A glutamate set among prolines was the most distinctive feature of this site: an acid on a loop that otherwise offered mostly flat, greasy surface. The loop belonged to the target, the PrcB C-terminal domain-containing protein from Paracoccaceae, and the binder was an antibody Fv made of one heavy-chain and one light-chain variable domain. Every structure and every outcome below was computed, not measured, so experiments might show different effects on binding, and whether any of these designs really binds is unknown.

Target sequence: MRHGPLILGCLLGLAGCSYEIPDFLGREGAGTGAYQLRPDPPPEPVAIPLRDAVVDQGLYGLILRVYGVAPTQGYYAGDLLAENGGEPDAAGVLAYQLVAVPPDVVEAVGPTRTREIEAALFIPALALKKVKTVRITGADQVRTLRLP

Starting binder, heavy-chain then light-chain: VH: DVQLQESGPSLVKPSQTLSLTCSVTGDSITSYYWSWIRKFPGNRLEYMGYVPDNGGAYYNPSLKSRISITRDTSKNQYYLDLNSVTTEDTATYYCANGFLSYWGQGTLVTVSA VL: DIVLTQSPATLSVTPGNSVSLSCRASQSVFIVVHWYQQKSHESPRLLIKAALLRESGIPSRFSGSGSGTDFTLSINSVETEDFGMYFCQQSFGSPKTFGGGTKLEIK

Predicted structure:
């Protein structure tokens, strides 16, 4: 285990993908209630409008790529948040939400290219045994992908 | 299955700190966002804040000068501390996961002298 | 904060009849609205997520619709176990907010 932010999926866009800073003290967060001098935490990630979602057959599983277009410039840290702990539900649905962190201040809308958000996730073949569909929820729509 | 359970005192005096614990089973608190919500008399629900899977915390601006949400990954617990309470903080307090799909049973906390 | 206004505040219904509960947001929240049921002495129970997706284990008589600012929860042929409070909740804007609730009671 190391130091440094082992890149816990967030740099890879994986479900549950945030990095885990070594927390050998056993507590994380903004500290105890007296800590009012700490920098404000980043805004909560929010759902992003979807543009597309595709699966590509990899050698040992599937690569899920999800594309969105944020409402304005300045959104960052695009990610796929897994529902149900990254496990399929009883109907075989594996569900994710496309999110990104909004900017601290209102930004210009800008051209579409400047607002693009992408996240990707590798799903190993073993994890797919009980998966019939992958569902991606964005801010404006739900996209369902059936697996071969 | 994920289960959440609140614990802590049911009575707190004004000006003290309200401290609650949420114990989580069936999932790791390092996997997702974990939230606190409260329900006032009269059925008004207020989202208080969350602790994300990467540390830090988000607090509702209405509470940010008084609230702290922290976690202990070794115990699979996360905590609410609300400072300087008044009788207006009397509510049922719930812990929940980040998607608000799993909720604890709730614990009524009364602030009274 | 994004305000969610639910109407009616109380809805009296005879079991077997169908009802619709309204939730209106003060600004667009796209489809990022969820519906909860809360019975006396219980915690909230997620019914509908993302305006239209029924949560696993929720009876098919519950359905949701809407987008933008206007959302509806429909209960087809209300059963006696359906009486209680219903809340809408948005997770698009920060902070997350809840509606004031609709009480569904027996007529």
């Amino acid at each position: 285990m190391r130091h440094g932010p082992l890149i816990l999926g967030c740099l890879l866009g994986l479900a549950g993908c945030s990095y885990e800073i070594p927390d050998f003290l056993g507590r994380e967060g903004a500290g105890t209630g007296a800590y009012q001098l700490r920098p404000d935490p980043p805004p909560e990630p929010v759902a992003i409008p979807l543009r597309d979602a595709v699966v590509d057959q990899g050698l040992y599983g599937l690569i899920l790529r999800v594309y969105g277009v944020a409402p304005t410039q300045g959104y960052y840290a695009g990610d796929l948040l897994a529902e149900n702990g990254g496990e399929p539900d009883a109907a075989g649905v594996l569900a994710y939400q496309l999110v990104a962190v909004p900017p601290d201040v209102v930004e210009a809308v800008g051209p579409t290219r400047t607002r693009e958000i992408e996240a990707a996730l590798f799903i190993p073949a073993l994890a797919l045994k009980k998966v019939k569909t992958v569902r991606i929820t964005g801010a404006d729509q739900v996209r369902t992908l059936r697996l071969p | 299955d994920v289960q959440l359970q609140e614990s802590g005192p049911s009575l707190v005096k004004p000006s003290q700190t309200l401290s609650l614990t949420c114990s989580v089973t069936g999932d790791s608190i390092t996997s997702y966002y974990w939230s606190w919500i409260r329900k006032f008399p009269g059925n008004r629900l207020e989202y208080m804040g969350y602790v994300p899977d990467n540390g830090g915390a988000y607090y509702n601006p209405s509470l940010k000068s008084r609230i702290s949400i922290t976690r202990d990954t070794s115990k699979n617990q996360y905590y609410l501390d609300l400072n300087s309470v008044t009788t207006e903080d009397t509510a049922t307090y719930y812990c929940a996961n980040g998607f608000l799909s799993y909720w604890g049973q709730g614990t009524l906390v009364t602030v009274s002298a | 904060d994004i305000v969610l206004t639910q109407s009616p505040a109380t809805l009296s219904v005879t079991p077997g009849n169908s009802v619709s509960l309204s939730c209106r947001a003060s600004q667009s929240v796209f489809i990022v609205v969820h519906w909860y049921q809360q019975k006396s002495h219980e915690s909230p129970r997620l019914l509908i997520k993302a305006a239209l997706l029924r949560e696993s284990g929720i009876p098919s008589r519950f359905s949701g619709s809407g987008s933008g600012t206007d959302f509806t929860l429909s209960i087809n042929s209300v059963e006696t176990e359906d009486f209680g409070m219903y809340f809408c909740q948005q997770s698009f804007g920060s902070p997350k907010t809840f509606g004031g609730g609709t009480k569904l009671e027996i007529k």

Residues were numbered sequentially along each chain shown, so antibody positions may not match the usual numbering schemes. The glutamate was target Glu44, within the stretch Pro41-Pro42-Pro43-Glu44-Pro45. In the starting model, light-chain Lys96 (CDR-L3) formed a salt bridge with it, and heavy-chain Tyr50 (CDR-H2) lay against it. Nearby, heavy-chain Tyr33 (CDR-H1) covered target Pro45 and Leu81, while heavy-chain Phe99 (CDR-H3) rested on target Leu81, Ala82, Glu83 and Gln97. Light-chain CDR-L1 covered a second patch centered on target Ala139, with Phe30, Ile31 and Val32 side by side. Light-chain Lys49, a framework residue, paired with target Glu83 but also sat near the positive charge of target Arg135.

The first variant carried two light-chain mutations, Val32Met in CDR-L1 and Leu53Val in CDR-L2. Once both were in the sequence, affinity was predicted to be far higher, and this became the best design so far. Val32 had touched only target Ala139; Met32 reached Ala47, Thr137 and Ala139. At position 53 the change ran the other way: leucine had contacted target Arg135 and Val142, and the smaller valine kept only Val142. The modelled pose also shifted, bringing light-chain Phe30 onto target Pro71 and heavy-chain Lys64 into a salt bridge with target Asp40. The longer methionine side chain probably helped by covering more nonpolar surface, but the two mutations were never separated, so neither could be given the credit.

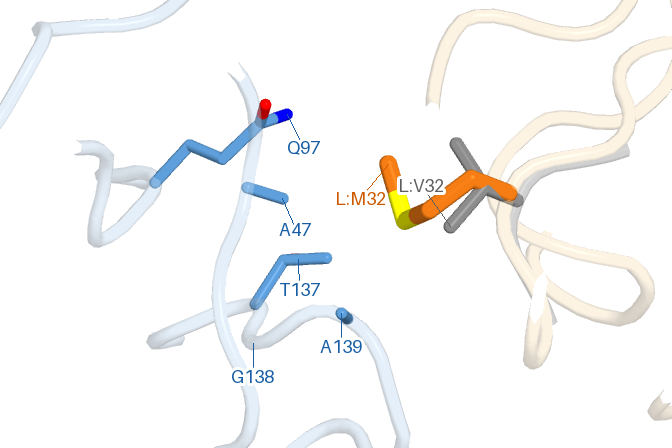
Close-up of light-chain Val32Met, with the old side chain in gray, the new one in orange and target residues Ala47, Gln97, Thr137, Gly138 and Ala139 in blue. In every panel, a dashed line is a polar contact in that particular model; the text goes by what most predictions agree on, which may be fewer bonds.

The next variant, built on that double mutant, changed heavy-chain Tyr58 in CDR-H2 to methionine. The binder bearing Tyr58Met was predicted to stick to the target about as well as the best design so far, which therefore stayed in place. Tyr58 had lain along target Pro41, Pro42, Pro43 and Glu44, whereas Met58 made no steady contact in a shifted pose. The salt bridge between heavy-chain Lys64 and target Asp40 went too. The contacts did not explain why so much could be lost at so little predicted cost.

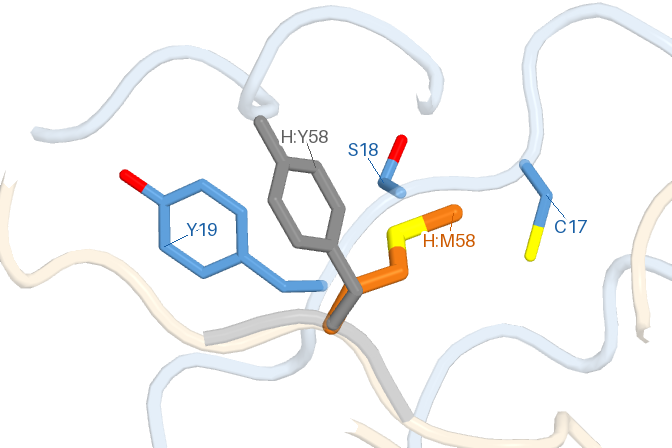
Close-up of heavy-chain Tyr58Met, with the old binder laid onto the new pose and target residues Cys17, Ser18 and Tyr19 drawn.

Attention then moved to light-chain Phe30, in CDR-L1. The model said that Phe30Leu weakened the interface with the target, and the mutation was not kept. Phe30 had touched target Pro49, Pro71, Ala139 and Asp140; Leu30 held on to Ala139 and Asp140 but lost both prolines. Heavy-chain Tyr47 gained contact with target Glu44, and heavy-chain Phe99 with target Ala82, yet these did not make up the difference. A likely reason was that leucine, smaller and without an aromatic ring, covered less of the proline surface.

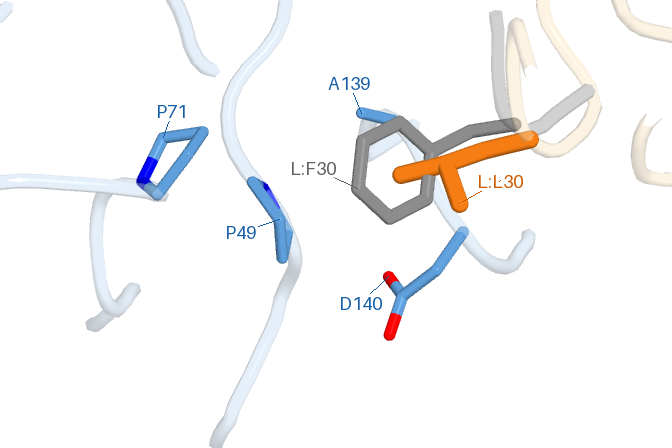
Close-up of light-chain Phe30Leu beside target residues Pro49, Pro71, Ala139 and Asp140.

A smaller change followed in CDR-L2, where light-chain Ala50 became glycine. Relative to the best design so far, Ala50Gly greatly weakened the predicted association with the target, and alanine was retained. Ala50 had made only slight contact with target Thr137 and Val142, and Gly50 made none that was steady. Elsewhere, light-chain Phe30 lost Pro71 and light-chain Val53 lost Val142, while heavy-chain Tyr47 gained a hydrogen bond to Glu44 and heavy-chain Phe99 gained contact with Ala82. One missing methyl group seemed too little to account for so large a drop; glycine's greater backbone flexibility may have contributed.

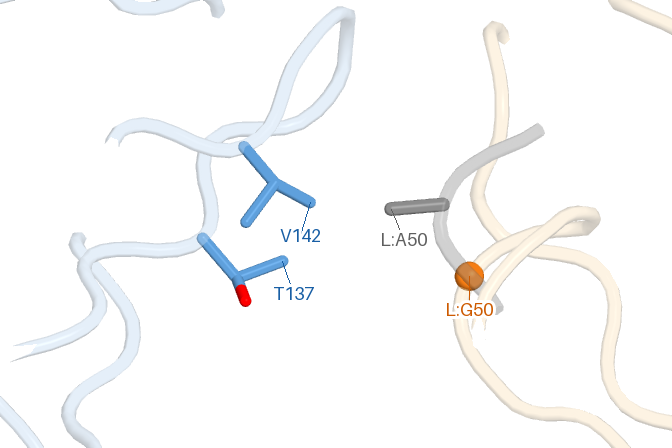
Close-up of light-chain Ala50Gly near target residues Thr137 and Val142.

Two mutations came together in the next variant: heavy-chain Tyr58Glu in CDR-H2 and light-chain Ser91Ile in CDR-L3. Once they were in the sequence, affinity was predicted to be far lower, so the best design so far was unchanged. Before the change, Tyr58 covered the proline run and Glu44, and Ser91 just grazed target Val46. The model could not place the variant reliably, so its new contacts could not be read. Bringing a negative charge close to target Glu44 was a plausible problem, but this pair alone could not show which mutation did the harm.

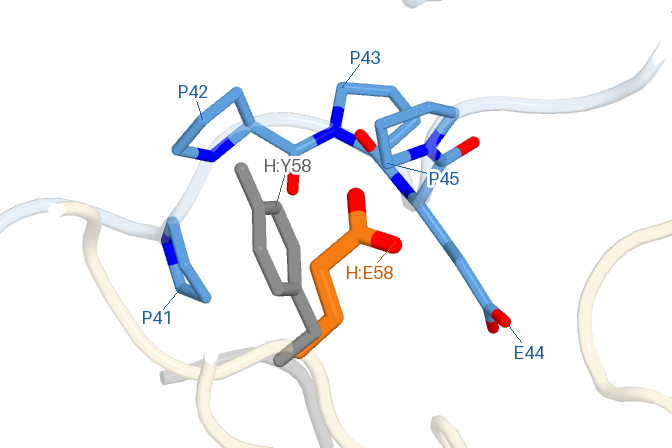
Close-up of heavy-chain Tyr58Glu, with the variant laid onto the earlier design's pose and target residues Pro41, Pro42, Pro43, Glu44 and Pro45 drawn.

Position 91 was next changed by itself, from serine to aspartate. The binder bearing light-chain Ser91Asp was predicted to stick to the target worse than the best design so far, and serine stayed. Asp91 kept the same slight contact with target Val46, although the pose moved. The contacts therefore did not explain the loss, though placing a charge beside an oily valine may have carried a cost.

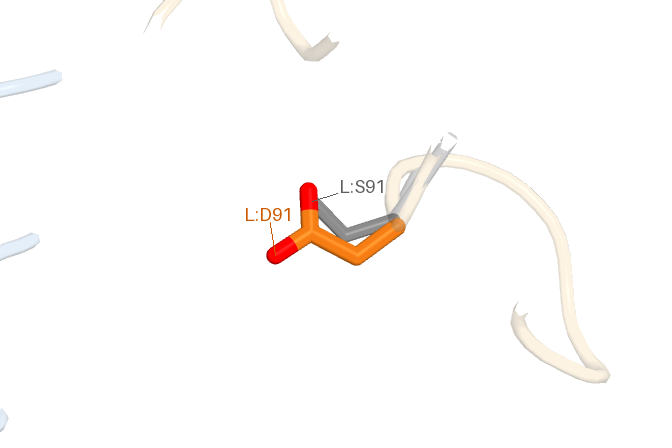
Close-up of light-chain Ser91Asp, with no target residue close enough to be drawn.

Heavy-chain Tyr58Glu then appeared alone. The model said that it severely weakened the interface with the target, and it was not carried forward. Glu58 still touched target Pro43 and Glu44, and its side chain even formed a hydrogen bond to the backbone of Glu44. Heavy-chain Tyr50 gained a hydrogen bond to that backbone as well, while light-chain Phe30 lost Pro71. Since uncharged methionine had been tolerated at this position, the likelier trouble was glutamate's negative charge near Glu44, not the missing ring. This variant also showed that Tyr58Glu was enough for a large predicted loss without Ser91Ile, whose own effect remained unknown.

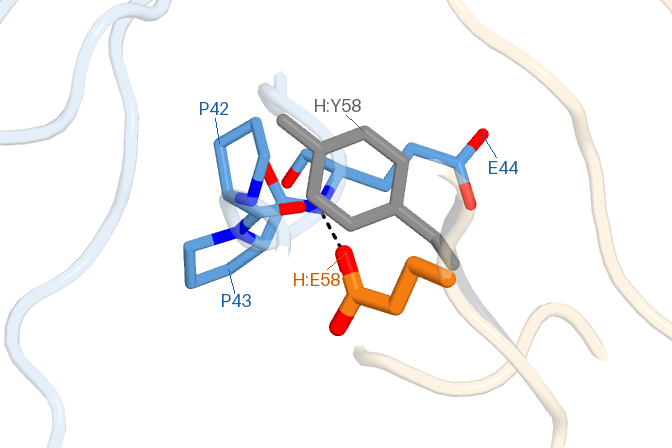
Close-up of heavy-chain Tyr58Glu alone, with the old binder laid onto the new pose and target residues Pro42, Pro43 and Glu44 drawn.

The following variant paired heavy-chain Ala57Trp in CDR-H2 with light-chain Met32Ala in CDR-L1. Relative to the best design so far, the pair greatly weakened the predicted association with the target, and both were dropped. Trp57 exchanged a slight touch on target Pro41 for contact with target Ile21. Ala32 kept only faint contact with Ala47 and Ala139, where Met32 had covered both as well as Thr137. The salt bridge between light-chain Lys96 and target Glu44 disappeared in the new pose. Alanine was probably too short to fill methionine's place, but the tryptophan may have shared the blame.

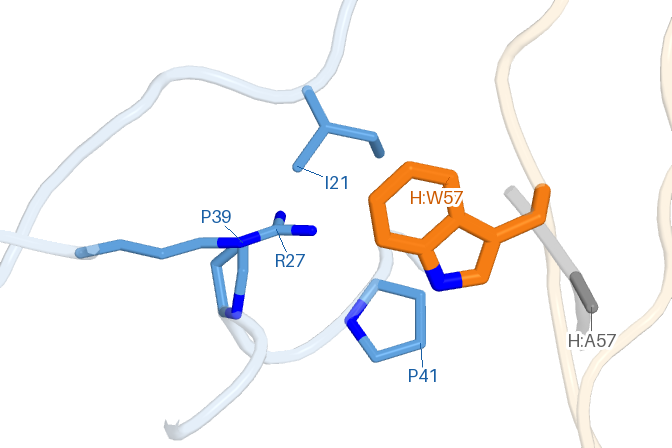
Close-up of heavy-chain Ala57Trp, with target residues Ile21, Arg27, Pro39 and Pro41 drawn.

Two heavy-chain serines came next, Gly56Ser in CDR-H2 and Phe99Ser in CDR-H3. Once they were in the sequence, affinity was predicted to be far lower, and neither was kept. Position 56 made no steady contact with the target before or after. Phe99, by contrast, had covered target Leu81, Glu83 and Gln97, and Ser99 reached none of them. Replacing a large aromatic side chain with a small polar one was the likelier cause, although Gly56Ser was not tested separately.

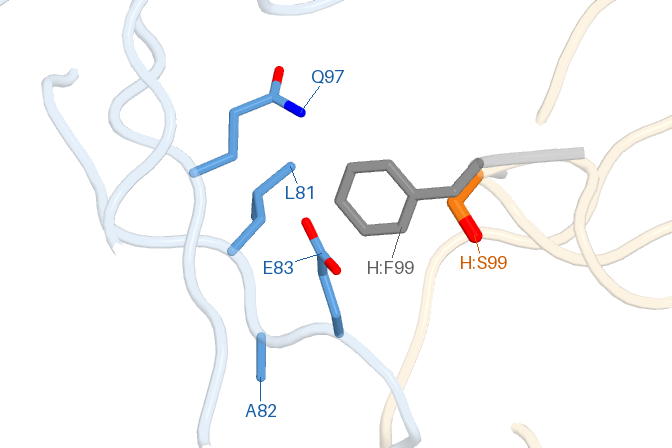
Close-up of heavy-chain Phe99Ser, with target residues Leu81, Ala82, Glu83 and Gln97 drawn.

Next, heavy-chain Ala57Leu in CDR-H2 was combined with light-chain Val53Arg in CDR-L2. The binder bearing both was predicted to stick to the target worse than the best design so far, which kept its alanine and valine. Leu57 grazed target Pro41 much as Ala57 had. Val53 had rested on target Val142, whereas Arg53 lay against target Arg135. Two like charges brought together offered a reasonable explanation, again with the caution that the mutations arrived as a pair.

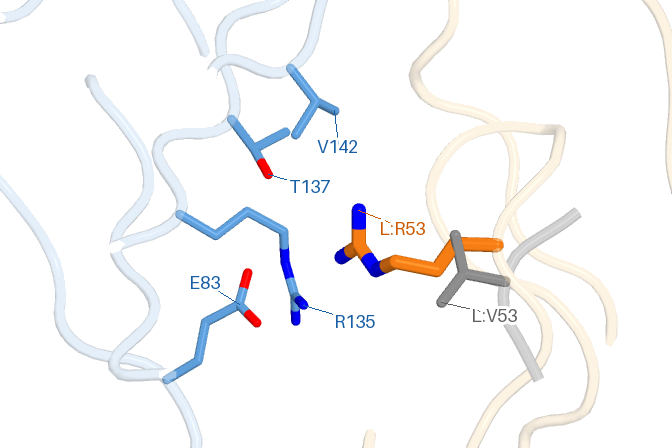
Close-up of light-chain Val53Arg, with target residues Glu83, Arg135, Thr137 and Val142 drawn.

The next pair was heavy-chain Asn54Ser in CDR-H2 and light-chain Lys96Gln in CDR-L3. The model said that together they weakened the interface with the target, and both were set aside. Asn54 had made no steady contact, and Ser54 only brushed target Pro22. Gln96 still reached target Glu44, but through a hydrogen bond in place of lysine's salt bridge. Losing the positive charge opposite an acid probably mattered, though the pair did not isolate it.

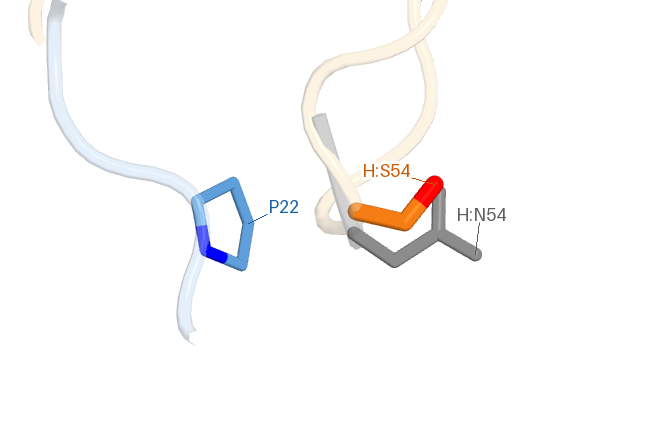
Close-up of heavy-chain Asn54Ser, with the old binder laid onto the new pose and target residue Pro22 drawn.

Two neighboring CDR-L1 residues were then changed at once, light-chain Phe30Tyr and Ile31Tyr. Relative to the best design so far, this double mutation greatly weakened the predicted association with the target, and the original residues remained. Phe30 had covered Pro49, Pro71, Ala139 and Asp140. Ile31 had touched Ala139, Asp140 and Gln141, while its backbone hydrogen-bonded to the backbone of Ala139. The variant had no dependable modelled pose, so the fate of these contacts was unclear. The bulkier tyrosine at position 31 may have fitted poorly, but the two changes could not be told apart.

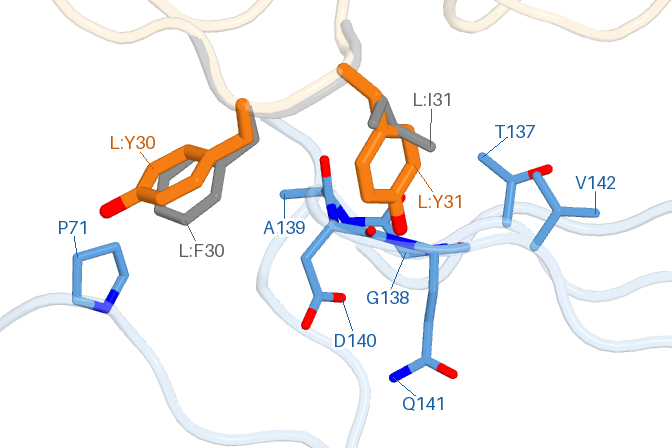
Close-up of light-chain Phe30Tyr and Ile31Tyr, with the variant laid onto the earlier design's pose and target residues Pro71, Thr137, Gly138, Ala139, Asp140, Gln141 and Val142 drawn.

In CDR-H3, heavy-chain Ser101 was replaced by phenylalanine. Once Ser101Phe was in the sequence, affinity was predicted to be higher, and the variant became the best design so far, carrying this mutation along with light-chain Met32 and Val53. Ser101 had made no steady contact, while Phe101 lay against target Glu83. Heavy-chain Tyr47 also gained a hydrogen bond to target Glu44, and the salt bridge between heavy-chain Lys64 and target Asp40 was lost. The larger side chain probably helped by adding contact where serine had offered none.

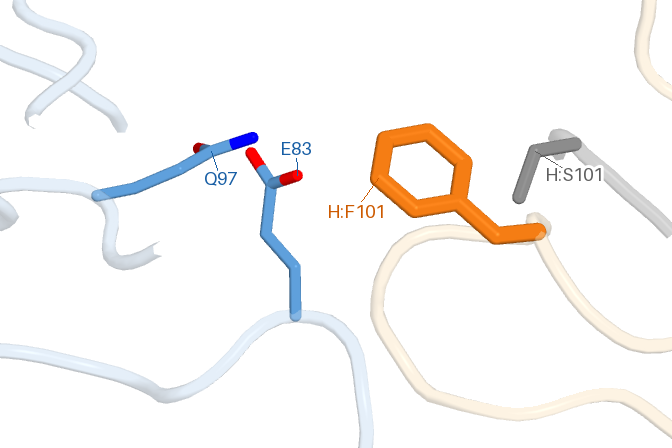
Close-up of heavy-chain Ser101Phe, with target residues Glu83 and Gln97 drawn.

On this new background, heavy-chain Ile29 in CDR-H1 became valine. The binder bearing Ile29Val was predicted to stick to the target about as well as the best design so far, so isoleucine stayed. Neither residue made steady contact with the target, although heavy-chain Tyr47 gained contact with Glu44 in the shifted pose. A small change between two similar oily side chains, away from the interface, would be expected to matter little.

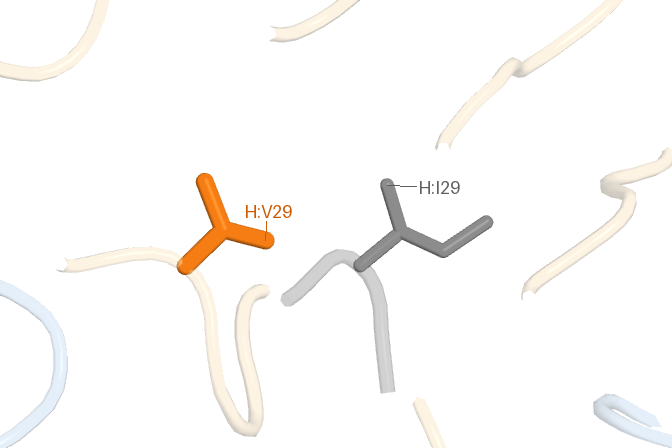
Close-up of heavy-chain Ile29Val, with the old binder laid onto the new pose and no target residue close enough to be drawn.

The overall best design was thus the starting antibody with three mutations: heavy-chain Ser101Phe and light-chain Val32Met and Leu53Val. It was predicted to bind far better than the start.

Final binder, heavy-chain then light-chain: VH: DVQLQESGPSLVKPSQTLSLTCSVTGDSITSYYWSWIRKFPGNRLEYMGYVPDNGGAYYNPSLKSRISITRDTSKNQYYLDLNSVTTEDTATYYCANGFLFYWGQGTLVTVSA VL: DIVLTQSPATLSVTPGNSVSLSCRASQSVFIMVHWYQQKSHESPRLLIKAALVRESGIPSRFSGSGSGTDFTLSINSVETEDFGMYFCQQSFGSPKTFGGGTKLEIK

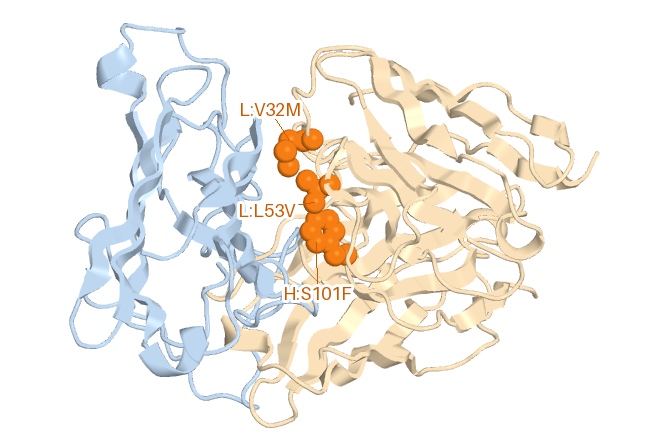
The whole final complex, with the target in pale blue, the binder in pale orange and the side chains that differ from the start shown as orange spheres.

Taken together, the predictions favored a binder that answered this target's acids while covering its greasy surface. Opposite Glu44, they favored a positive side chain at light-chain 96, with some doubt because Lys96Gln was tested only in a pair. They spoke more firmly against a negative charge at heavy-chain 58, where tyrosine and methionine ranked about equally. Around Leu81 and Glu83, they favored phenylalanine at heavy-chain 101 and probably also at 99, whose loss was tested alongside another change. Light-chain Lys49, which paired with Glu83, was never varied.

Around Ala139, the predictions favored phenylalanine over leucine at light-chain 30, and probably a long, flexible, nonpolar side chain such as methionine at 32. Isoleucine at 31 was best left alone, since its only test was the failed double tyrosine mutation. Near Arg135 and Val142, a small nonpolar residue at light-chain 53 looked preferable to a positive one, again from paired evidence. Light-chain Ala50 and Ser91 touched the target only slightly, yet glycine at the first and aspartate at the second were both predicted to hurt. Slight contact, then, was no guarantee that a position could be changed freely.